# A nanobody against an alphaproteobacterial acyltransferase

A histidine sits in a surface loop of this acyltransferase from Alphaproteobacteria, offering a ring that can both stack and hydrogen bond. Our starting nanobody gathers side chains around it and around a nearby proline.

The target sequence: MLRSEFLPVRARMRIMRWIGYDIHPSACIWSGAILRSKKLHLGPHAFINIGFFFDGHDHLEIAENVRIGQFVRVLTATHEIGPPDQRCLVGVRSGPVSISKGCWICSSVTILPNINVAEGCVIAAGAVVTRTTTPNGLYAGVPARLVRLLNGHATTTNISQPC

The starting nanobody: QVQLQESGGGLVQPGGSLRLSCAASGSISDIRAMGWYRQVPGKERELVATISSNGKEYFADSARGRFTISRGNAKNTVYLQMNNLKPEDTAVYYCWSFGSSSSSGHTWGQGTQVTVSS

Computed backbone of the complex, before any changes:
Amino acid sequence: MLRSEFLPVRARMRIMRWIGYDIHPSACIWSGAILRSKKLHLGPHAFINIGFFFDGHDHLEIAENVRIGQFVRVLTATHEIGPPDQRCLVGVRSGPVSISKGCWICSSVTILPNINVAEGCVIAAGAVVTRTTTPNGLYAGVPARLVRLLNGHATTTNISQPC
Amino acid sequence: QVQLQESGGGLVQPGGSLRLSCAASGSISDIRAMGWYRQVPGKERELVATISSNGKEYFADSARGRFTISRGNAKNTVYLQMNNLKPEDTAVYYCWSFGSSSSSGHTWGQGTQVTVSS
Repeated sequence: MLRSEFLPVRARMRIMRWIGYDIHPSACIWSGAILRSKKLHLGPHAFINIGFFFDGHDHLEIAENVRIGQFVRVLTATHEIGPPDQRCLVGVRSGPVSISKGCWICSSVTILPNINVAEGCVIAAGAVVTRTTTPNGLYAGVPARLVRLLNGHATTTNISQPC
Repeated sequence: QVQLQESGGGLVQPGGSLRLSCAASGSISDIRAMGWYRQVPGKERELVATISSNGKEYFADSARGRFTISRGNAKNTVYLQMNNLKPEDTAVYYCWSFGSSSSSGHTWGQGTQVTVSS
């Protein structure tokens, strides 16, 4: 219940923590988020832009310093593919998702179940992540593929974020 | 790093019980949840039950009412008590941990086979 744009962001975040969401005090979620369960951890200095969707069927970790762009979707459930007369079989299969330290998840990215986005990755806008990534990669496309490696020896930079 | 060691799997008759244990070692102070997933050959791993560090429990519909999950006193051990086992519970059961570490989000054990067969 985080779609209200009438509450100041800090008041909404305090209410969320009070009702039991596992969100670090320095993390921020902007308006329009749909969180379908509390199986979520949001680490220090993590930031989620508008319109985030988490389907809530399995655990989602968003680690420290992760930046998530507008309208990102995390799916932790799927169904088995059935015969031609019912392709979507009854029954939910779930898989946890983690977005590791320092990742930048650009606008409109979709992450599928049972995926770890490894530390230091950038996932380009509109990509669909179908496989766990290796650290420090730039991934793009549908399905997302490694475009190039990034510098893996980052030092701390400005992490101040408006909330 | 977190390392997970499972035990307690085996062969059991329908209606029987098993207790799975998992011990975590290494960087265990960062663990926020532990639990159990299972995988039937040819299918993807699915959640069975998890327990967070604050004691919240989550169960798949197939496990609700038959399975219980608990943590040991030191919070580095998780137990899955499986009662009234059915043939469809046959799978490899994986211990799982979840937490905020600087290098990874979650960790899997090697798995322990549970077989329910007469």

Structures and binding effects here are computed estimates, and only experiments could confirm them. Positions run sequentially along each chain, without antibody numbering. Each variant is compared with the parent sequence, the best design so far.

## H to G at position 106

Does H to G at position 106 improve predicted binding, or is it a liability? It's a serious liability. In CDR3, H106 rests against the target's P96. Glycine removes that ring and loosens the backbone, which may be why no convincing complex emerges.

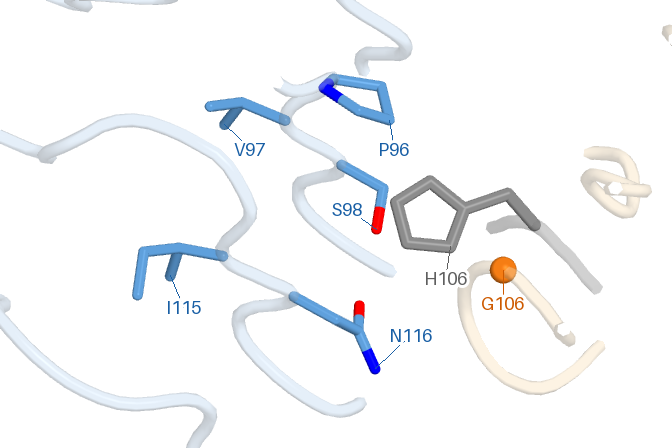
H to G at 106 near the target's P96, V97, S98, I115 and N116, with the old side chain gray, the new one orange and target residues blue. Dashes in these pictures mark polar contacts in a single prediction; only those that persist from model to model count as bonds in the text.

## G to D at position 105

Does modelled binding survive G to D at position 105 intact? No, it weakens sharply, leaving no reliable pose. This CDR3 glycine grazes the target's E61, S98, S100 and N116. Aspartate probably crowds the spot and brings negative charge too near E61.

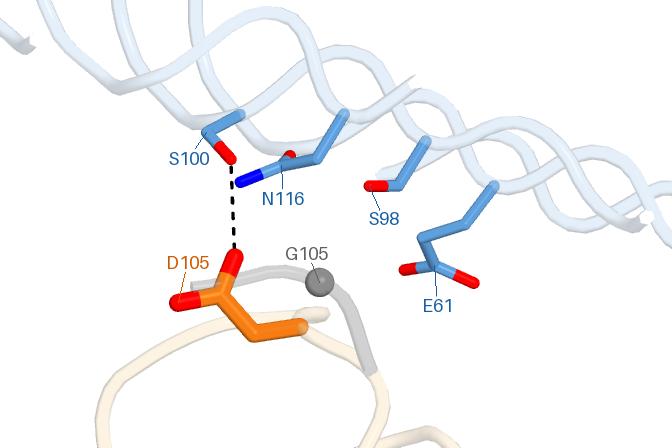
G to D at 105 with the target's E61, S98, S100 and N116.

## S to F at position 104

Is S to F at position 104 likely to hurt the interaction? Yes, it likely does. The CDR3 serine brushes the target's E61 and S100, whereas phenylalanine only skims N116, gaining little for its bulk. The binder's K56 also loses its hydrogen bond to the target's G20 backbone.

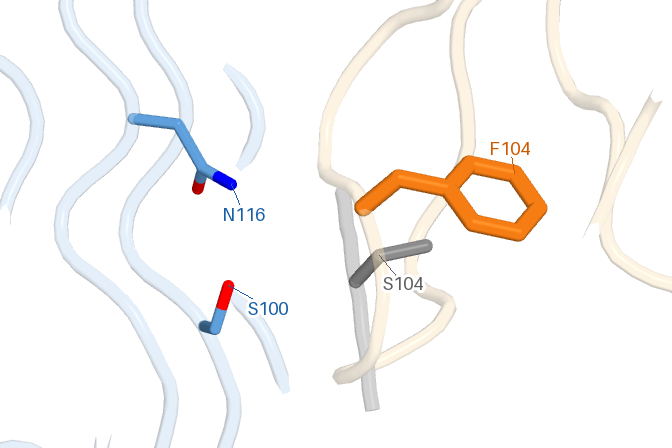
S to F at 104 with the target's S100 and N116.

## K to F at position 56

Does K to F at position 56 give a stronger binder, a weaker one, or no change? A much weaker one is predicted, with no dependable pose. In CDR2, K56 hydrogen bonds to the target's G20 backbone, though it lies near the like-charged K38. Phenylalanine removes the repulsion, but losing the bond or adding a ring apparently costs more.

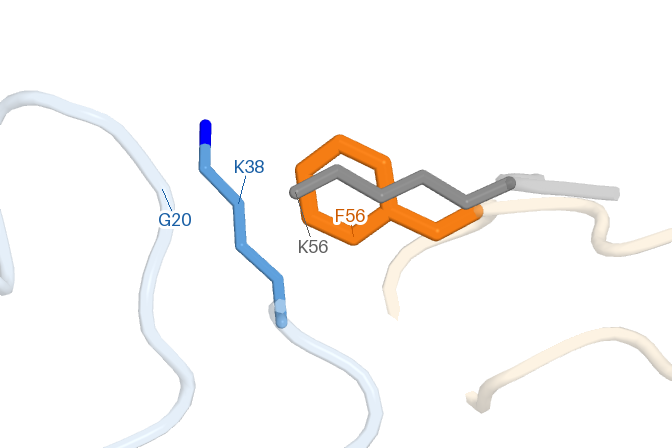
K to F at 56 with the target's G20 and K38.

## S to G at position 103

Does S to G at position 103 hurt or help? It hurts predicted binding. The CDR3 serine's faint contact with the target's E119 disappears. The binder's S104 gains a backbone hydrogen bond to N116, but its L47 loses one to S94 and its Y58 leaves the target's H59. A looser loop may be shifting the whole nanobody.

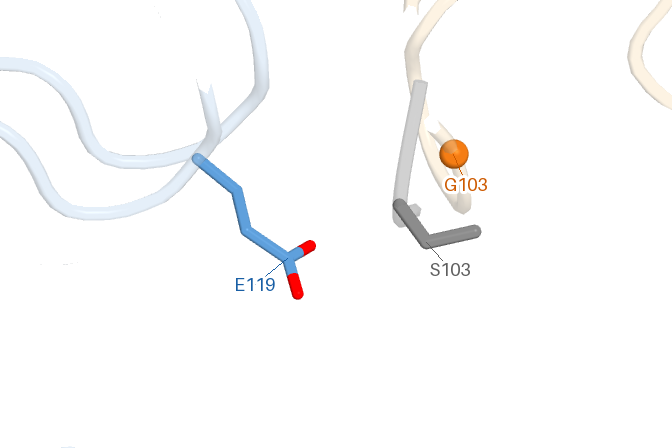
S to G at 103 with the target's E119.

## R to G at position 32

What does R to G at position 32 do to affinity? Computed affinity falls steeply. From CDR1, R32 lies against the target's H41 and hydrogen bonds to it. Glycine has no side chain for either job, a plausible reason that the docking becomes uncertain.

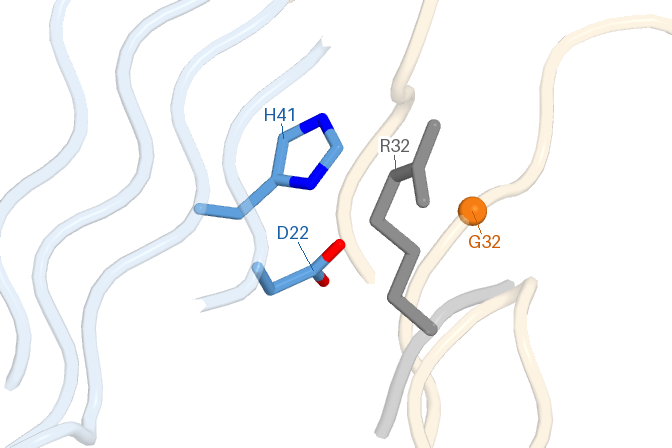
R to G at 32 with the target's D22 and H41.

## H to F at position 106

Is H to F at position 106 an improvement or a liability? It improves predicted binding. Histidine packs only against the target's P96, while phenylalanine also reaches V97, S98, N114, I115 and N116. A larger, less polar ring seems to suit this partly hydrophobic patch. The binder's K43 also no longer sits near the target's like-charged R93. This variant becomes the parent sequence.

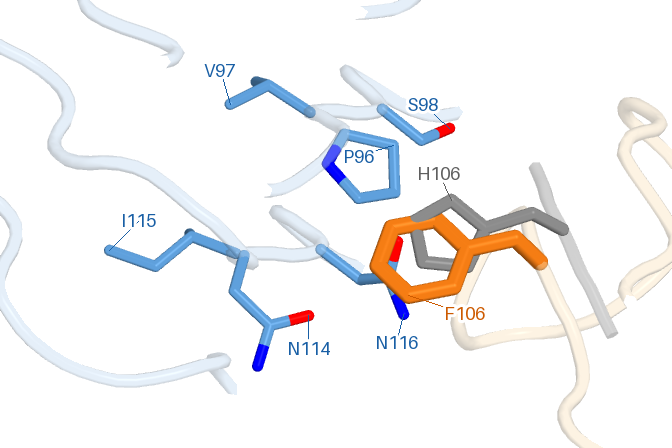
H to F at 106 with the target's P96, V97, S98, N114, I115 and N116.

## F to L at position 106

Does modelled binding come through F to L at position 106 intact? No, it weakens dramatically. Leucine is hydrophobic too, yet the broad contact around the target's P96 and I115 gives way to an uncertain pose. Since even histidine supports a defined complex, a flat ring seems to matter more than greasiness alone.

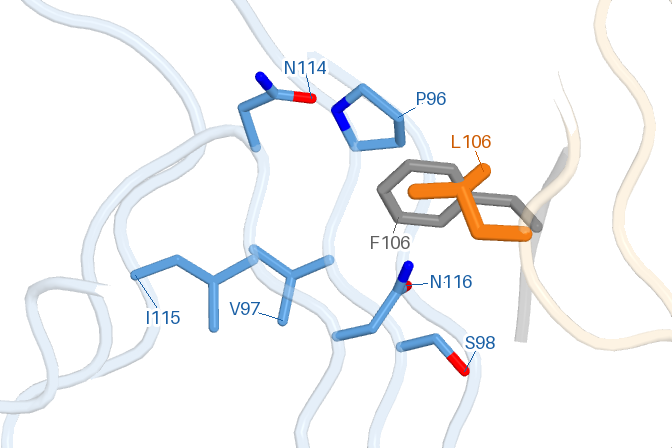
F to L at 106, laid onto the parent's pose, with the target's P96, V97, S98, N114, I115 and N116.

## T to P at position 50

Should we expect T to P at position 50 to hurt the interaction? Yes, badly. In CDR2, T50 nestles against the target's H59 and hydrogen bonds to it. Proline lacks the hydroxyl and may distort the backbone, and no credible complex is found.

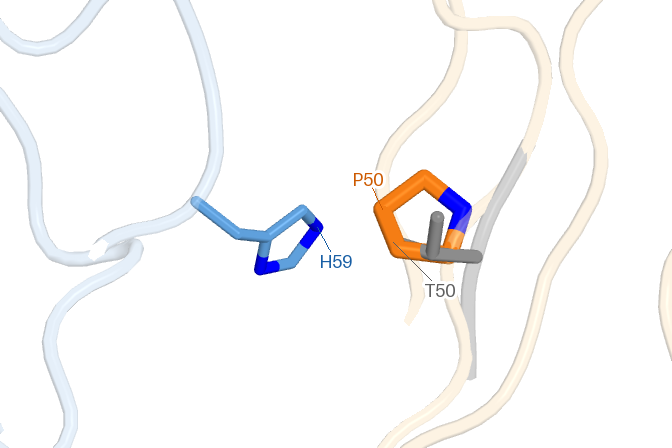
T to P at 50, laid onto the parent's pose, with the target's H59.

## F to Y at position 98

Where does F to Y at position 98 belong: stronger, weaker or unchanged? Weaker, by prediction. In CDR3, F98 contacts the target's H59, L60 and E61; tyrosine keeps only E61. The binder also loses bonds present in the current parent: R32's salt bridge to E61 and Y58's hydrogen bond to the target's K38 backbone. Its F106 slips off N114 as well. The added hydroxyl may not fit without displacing its neighbors.

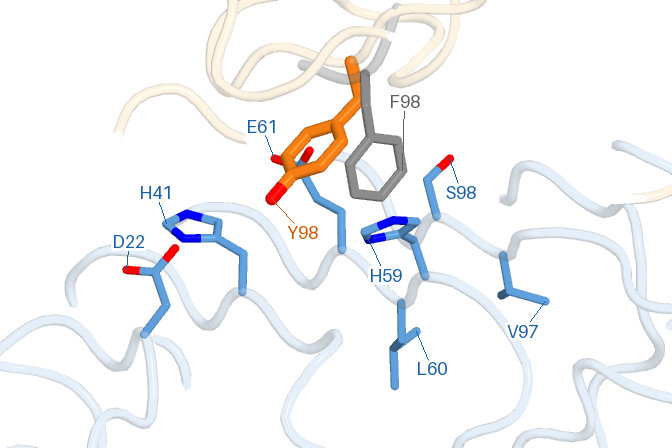
F to Y at 98 with the target's D22, H41, H59, L60, E61, V97 and S98.

## F to I at position 98

Does F to I at position 98 help or hurt? It helps modelled binding. Like tyrosine, isoleucine keeps the target's E61 and gives up H59 and L60, so its contacts don't explain the gain. Perhaps a smaller nonpolar group fits without disturbing the surrounding bonds. I98 joins F106 in the parent sequence.

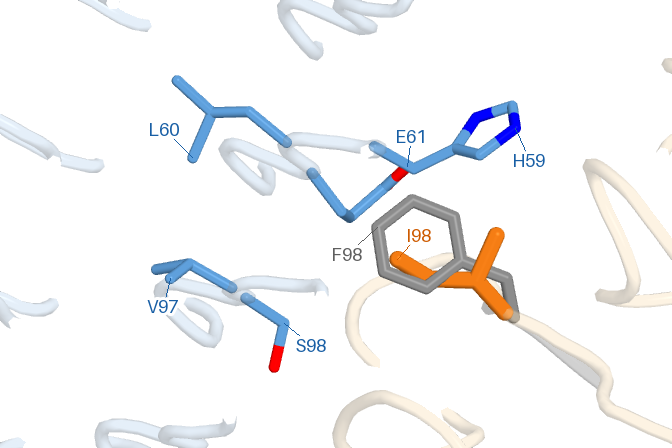
F to I at 98 with the target's H59, L60, E61, V97 and S98.

## W to D at position 96

How does W to D at position 96 affect affinity? Predicted affinity drops heavily, and the pose becomes unreliable. The CDR3 tryptophan spans the target's H59 and P96. Aspartate is probably too short to cover both, and its charge would be costly to bury.

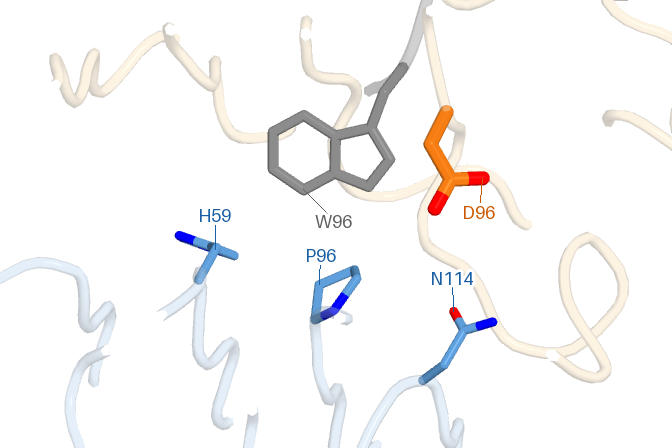
W to D at 96 with the target's H59, P96 and N114.

## W to K at position 96

Does W to K at position 96 improve computed binding, or is it a liability? It's a major liability, again without a trustworthy pose. Lysine is longer than aspartate but offers no flat face to the target's H59 and P96. That both charges fare poorly suggests a need for a broad, uncharged surface.

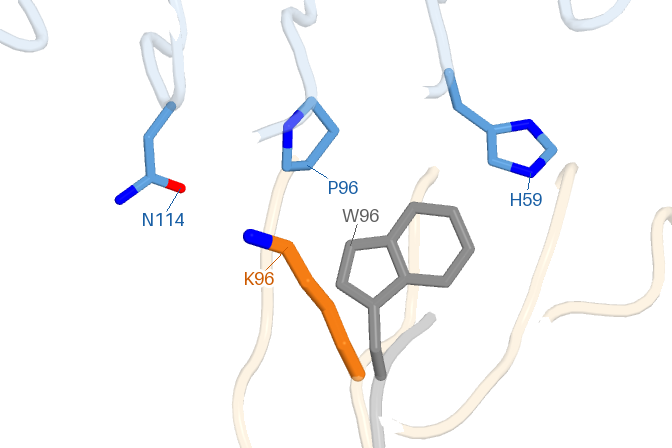
W to K at 96 with the target's H59, P96 and N114.

## S to K at position 101

Does predicted binding survive S to K at position 101? Yes, essentially intact. Neither serine nor lysine makes lasting contact with the target from this CDR3 position, so the charge presumably stays in solvent. The parent keeps its serine.

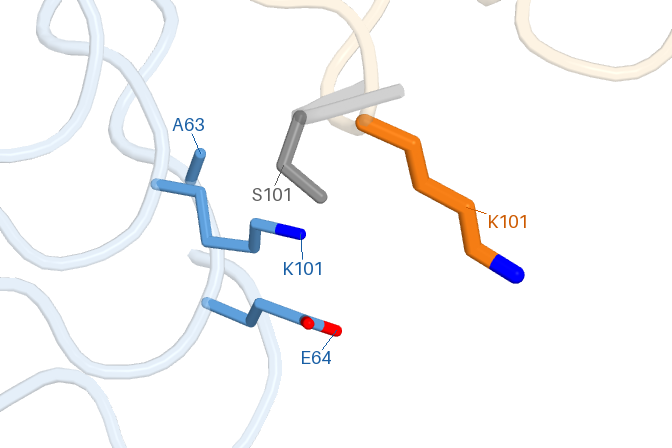
S to K at 101 with the target's A63, E64 and K101.

## S to G at position 100

Is S to G at position 100 likely to harm the interaction? No, it probably stays about the same. In the current parent this CDR3 serine only grazes the target's E61, so little is lost when glycine makes no stable contact. The parent sequence is unchanged.

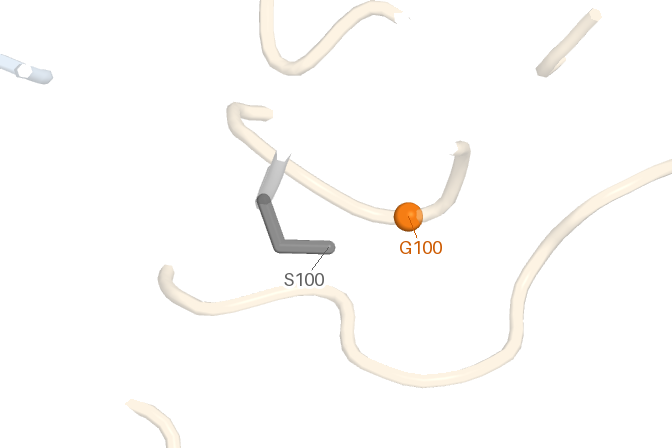
S to G at 100, with the old binder laid onto the new pose and no target residue close enough to draw.

## R to E at position 32

Does R to E at position 32 make a stronger, weaker or unchanged binder? A far weaker one is predicted, with no settled pose. The arginine engages the target's H41 and forms a salt bridge with E61. Glutamate would turn that attraction into repulsion. Together with the glycine variant, this suggests that arginine's reach and charge are both useful.

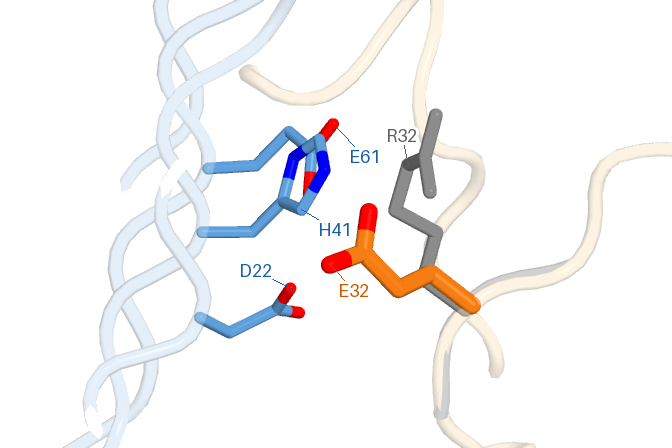
R to E at 32, laid onto the parent's pose, with the target's D22, H41 and E61.

## I to M at position 98

Does I to M at position 98 hurt or help? It helps predicted binding. Methionine retains isoleucine's contact with the target's E61 and recovers H59. The binder's S104 also settles against the target's S100, while its K43 leaves E80. A flexible, unbranched chain may reach the histidine without the bulk of a ring. M98 enters the parent sequence.

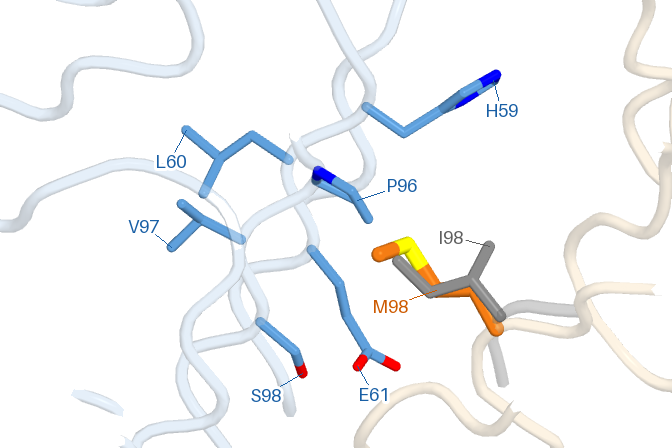
I to M at 98 with the target's H59, L60, E61, P96, V97 and S98.

## Y to P at position 58

What is the effect of Y to P at position 58 on affinity? Computed affinity decreases greatly. In CDR2, Y58 lies against the target's K39 and H59 and hydrogen bonds to the K38 backbone. Proline maintains none of this, and the binder's F106 loses a backbone hydrogen bond to N116, suggesting the disturbance spreads.

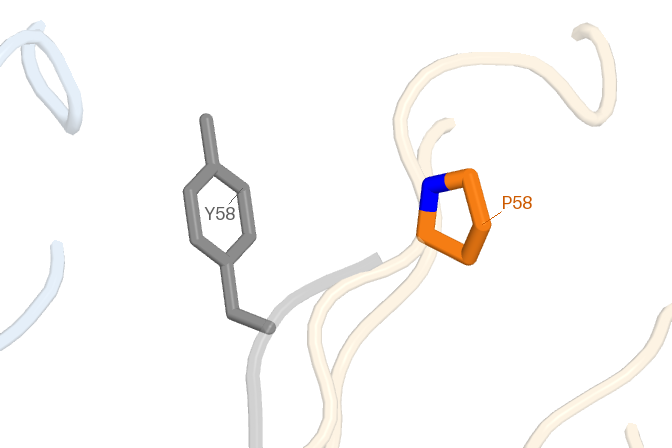
Y to P at 58, with the old binder laid onto the new pose and no target residue close enough to draw.

## What this target wants

The best design carries H to F at position 106 and F to M at position 98. It has a confidently modelled interface and is predicted to bind far better than the starting nanobody.

Its sequence: QVQLQESGGGLVQPGGSLRLSCAASGSISDIRAMGWYRQVPGKERELVATISSNGKEYFADSARGRFTISRGNAKNTVYLQMNNLKPEDTAVYYCWSMGSSSSSGFTWGQGTQVTVSS

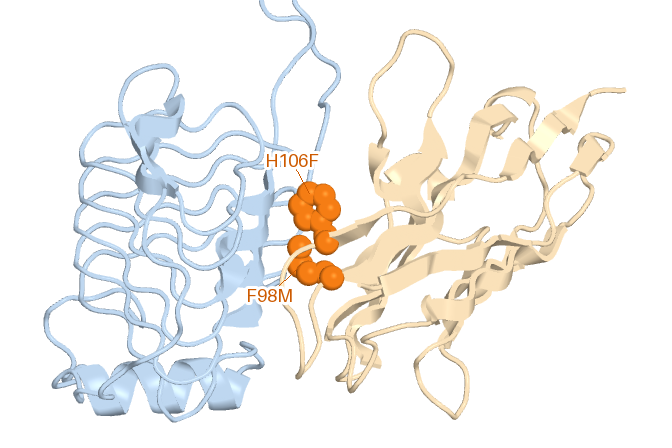
The whole final complex, with the target pale blue, the binder pale orange and side chains that differ from the start as orange spheres.

The predictions favor a binder that surrounds the target's H59 and P96. That means a broad tryptophan at binder position 96 spanning both, phenylalanine at 106 reaching from P96 to N116, and a nonpolar side chain without a ring at 98, with methionine the best tried. The binder's framework Y37 and W108 also cover the target's P96, though neither is tested here.

Around that core, the predictions favor keeping the binder's polar partners: R32 for the target's H41 and E61, T50 for H59, and Y58 for the K38 backbone. Lysine at 56 is preferred over phenylalanine, and glycine at 105 over aspartate.

They disfavor charge at 96, an acid or glycine at 32, proline at 50 or 58, tyrosine at 98, and losing the ring at 106. Within the binder's serine-rich CDR3 stretch, positions 100 and 101 tolerate the mutations tried, while glycine at 103 and phenylalanine at 104 are best avoided.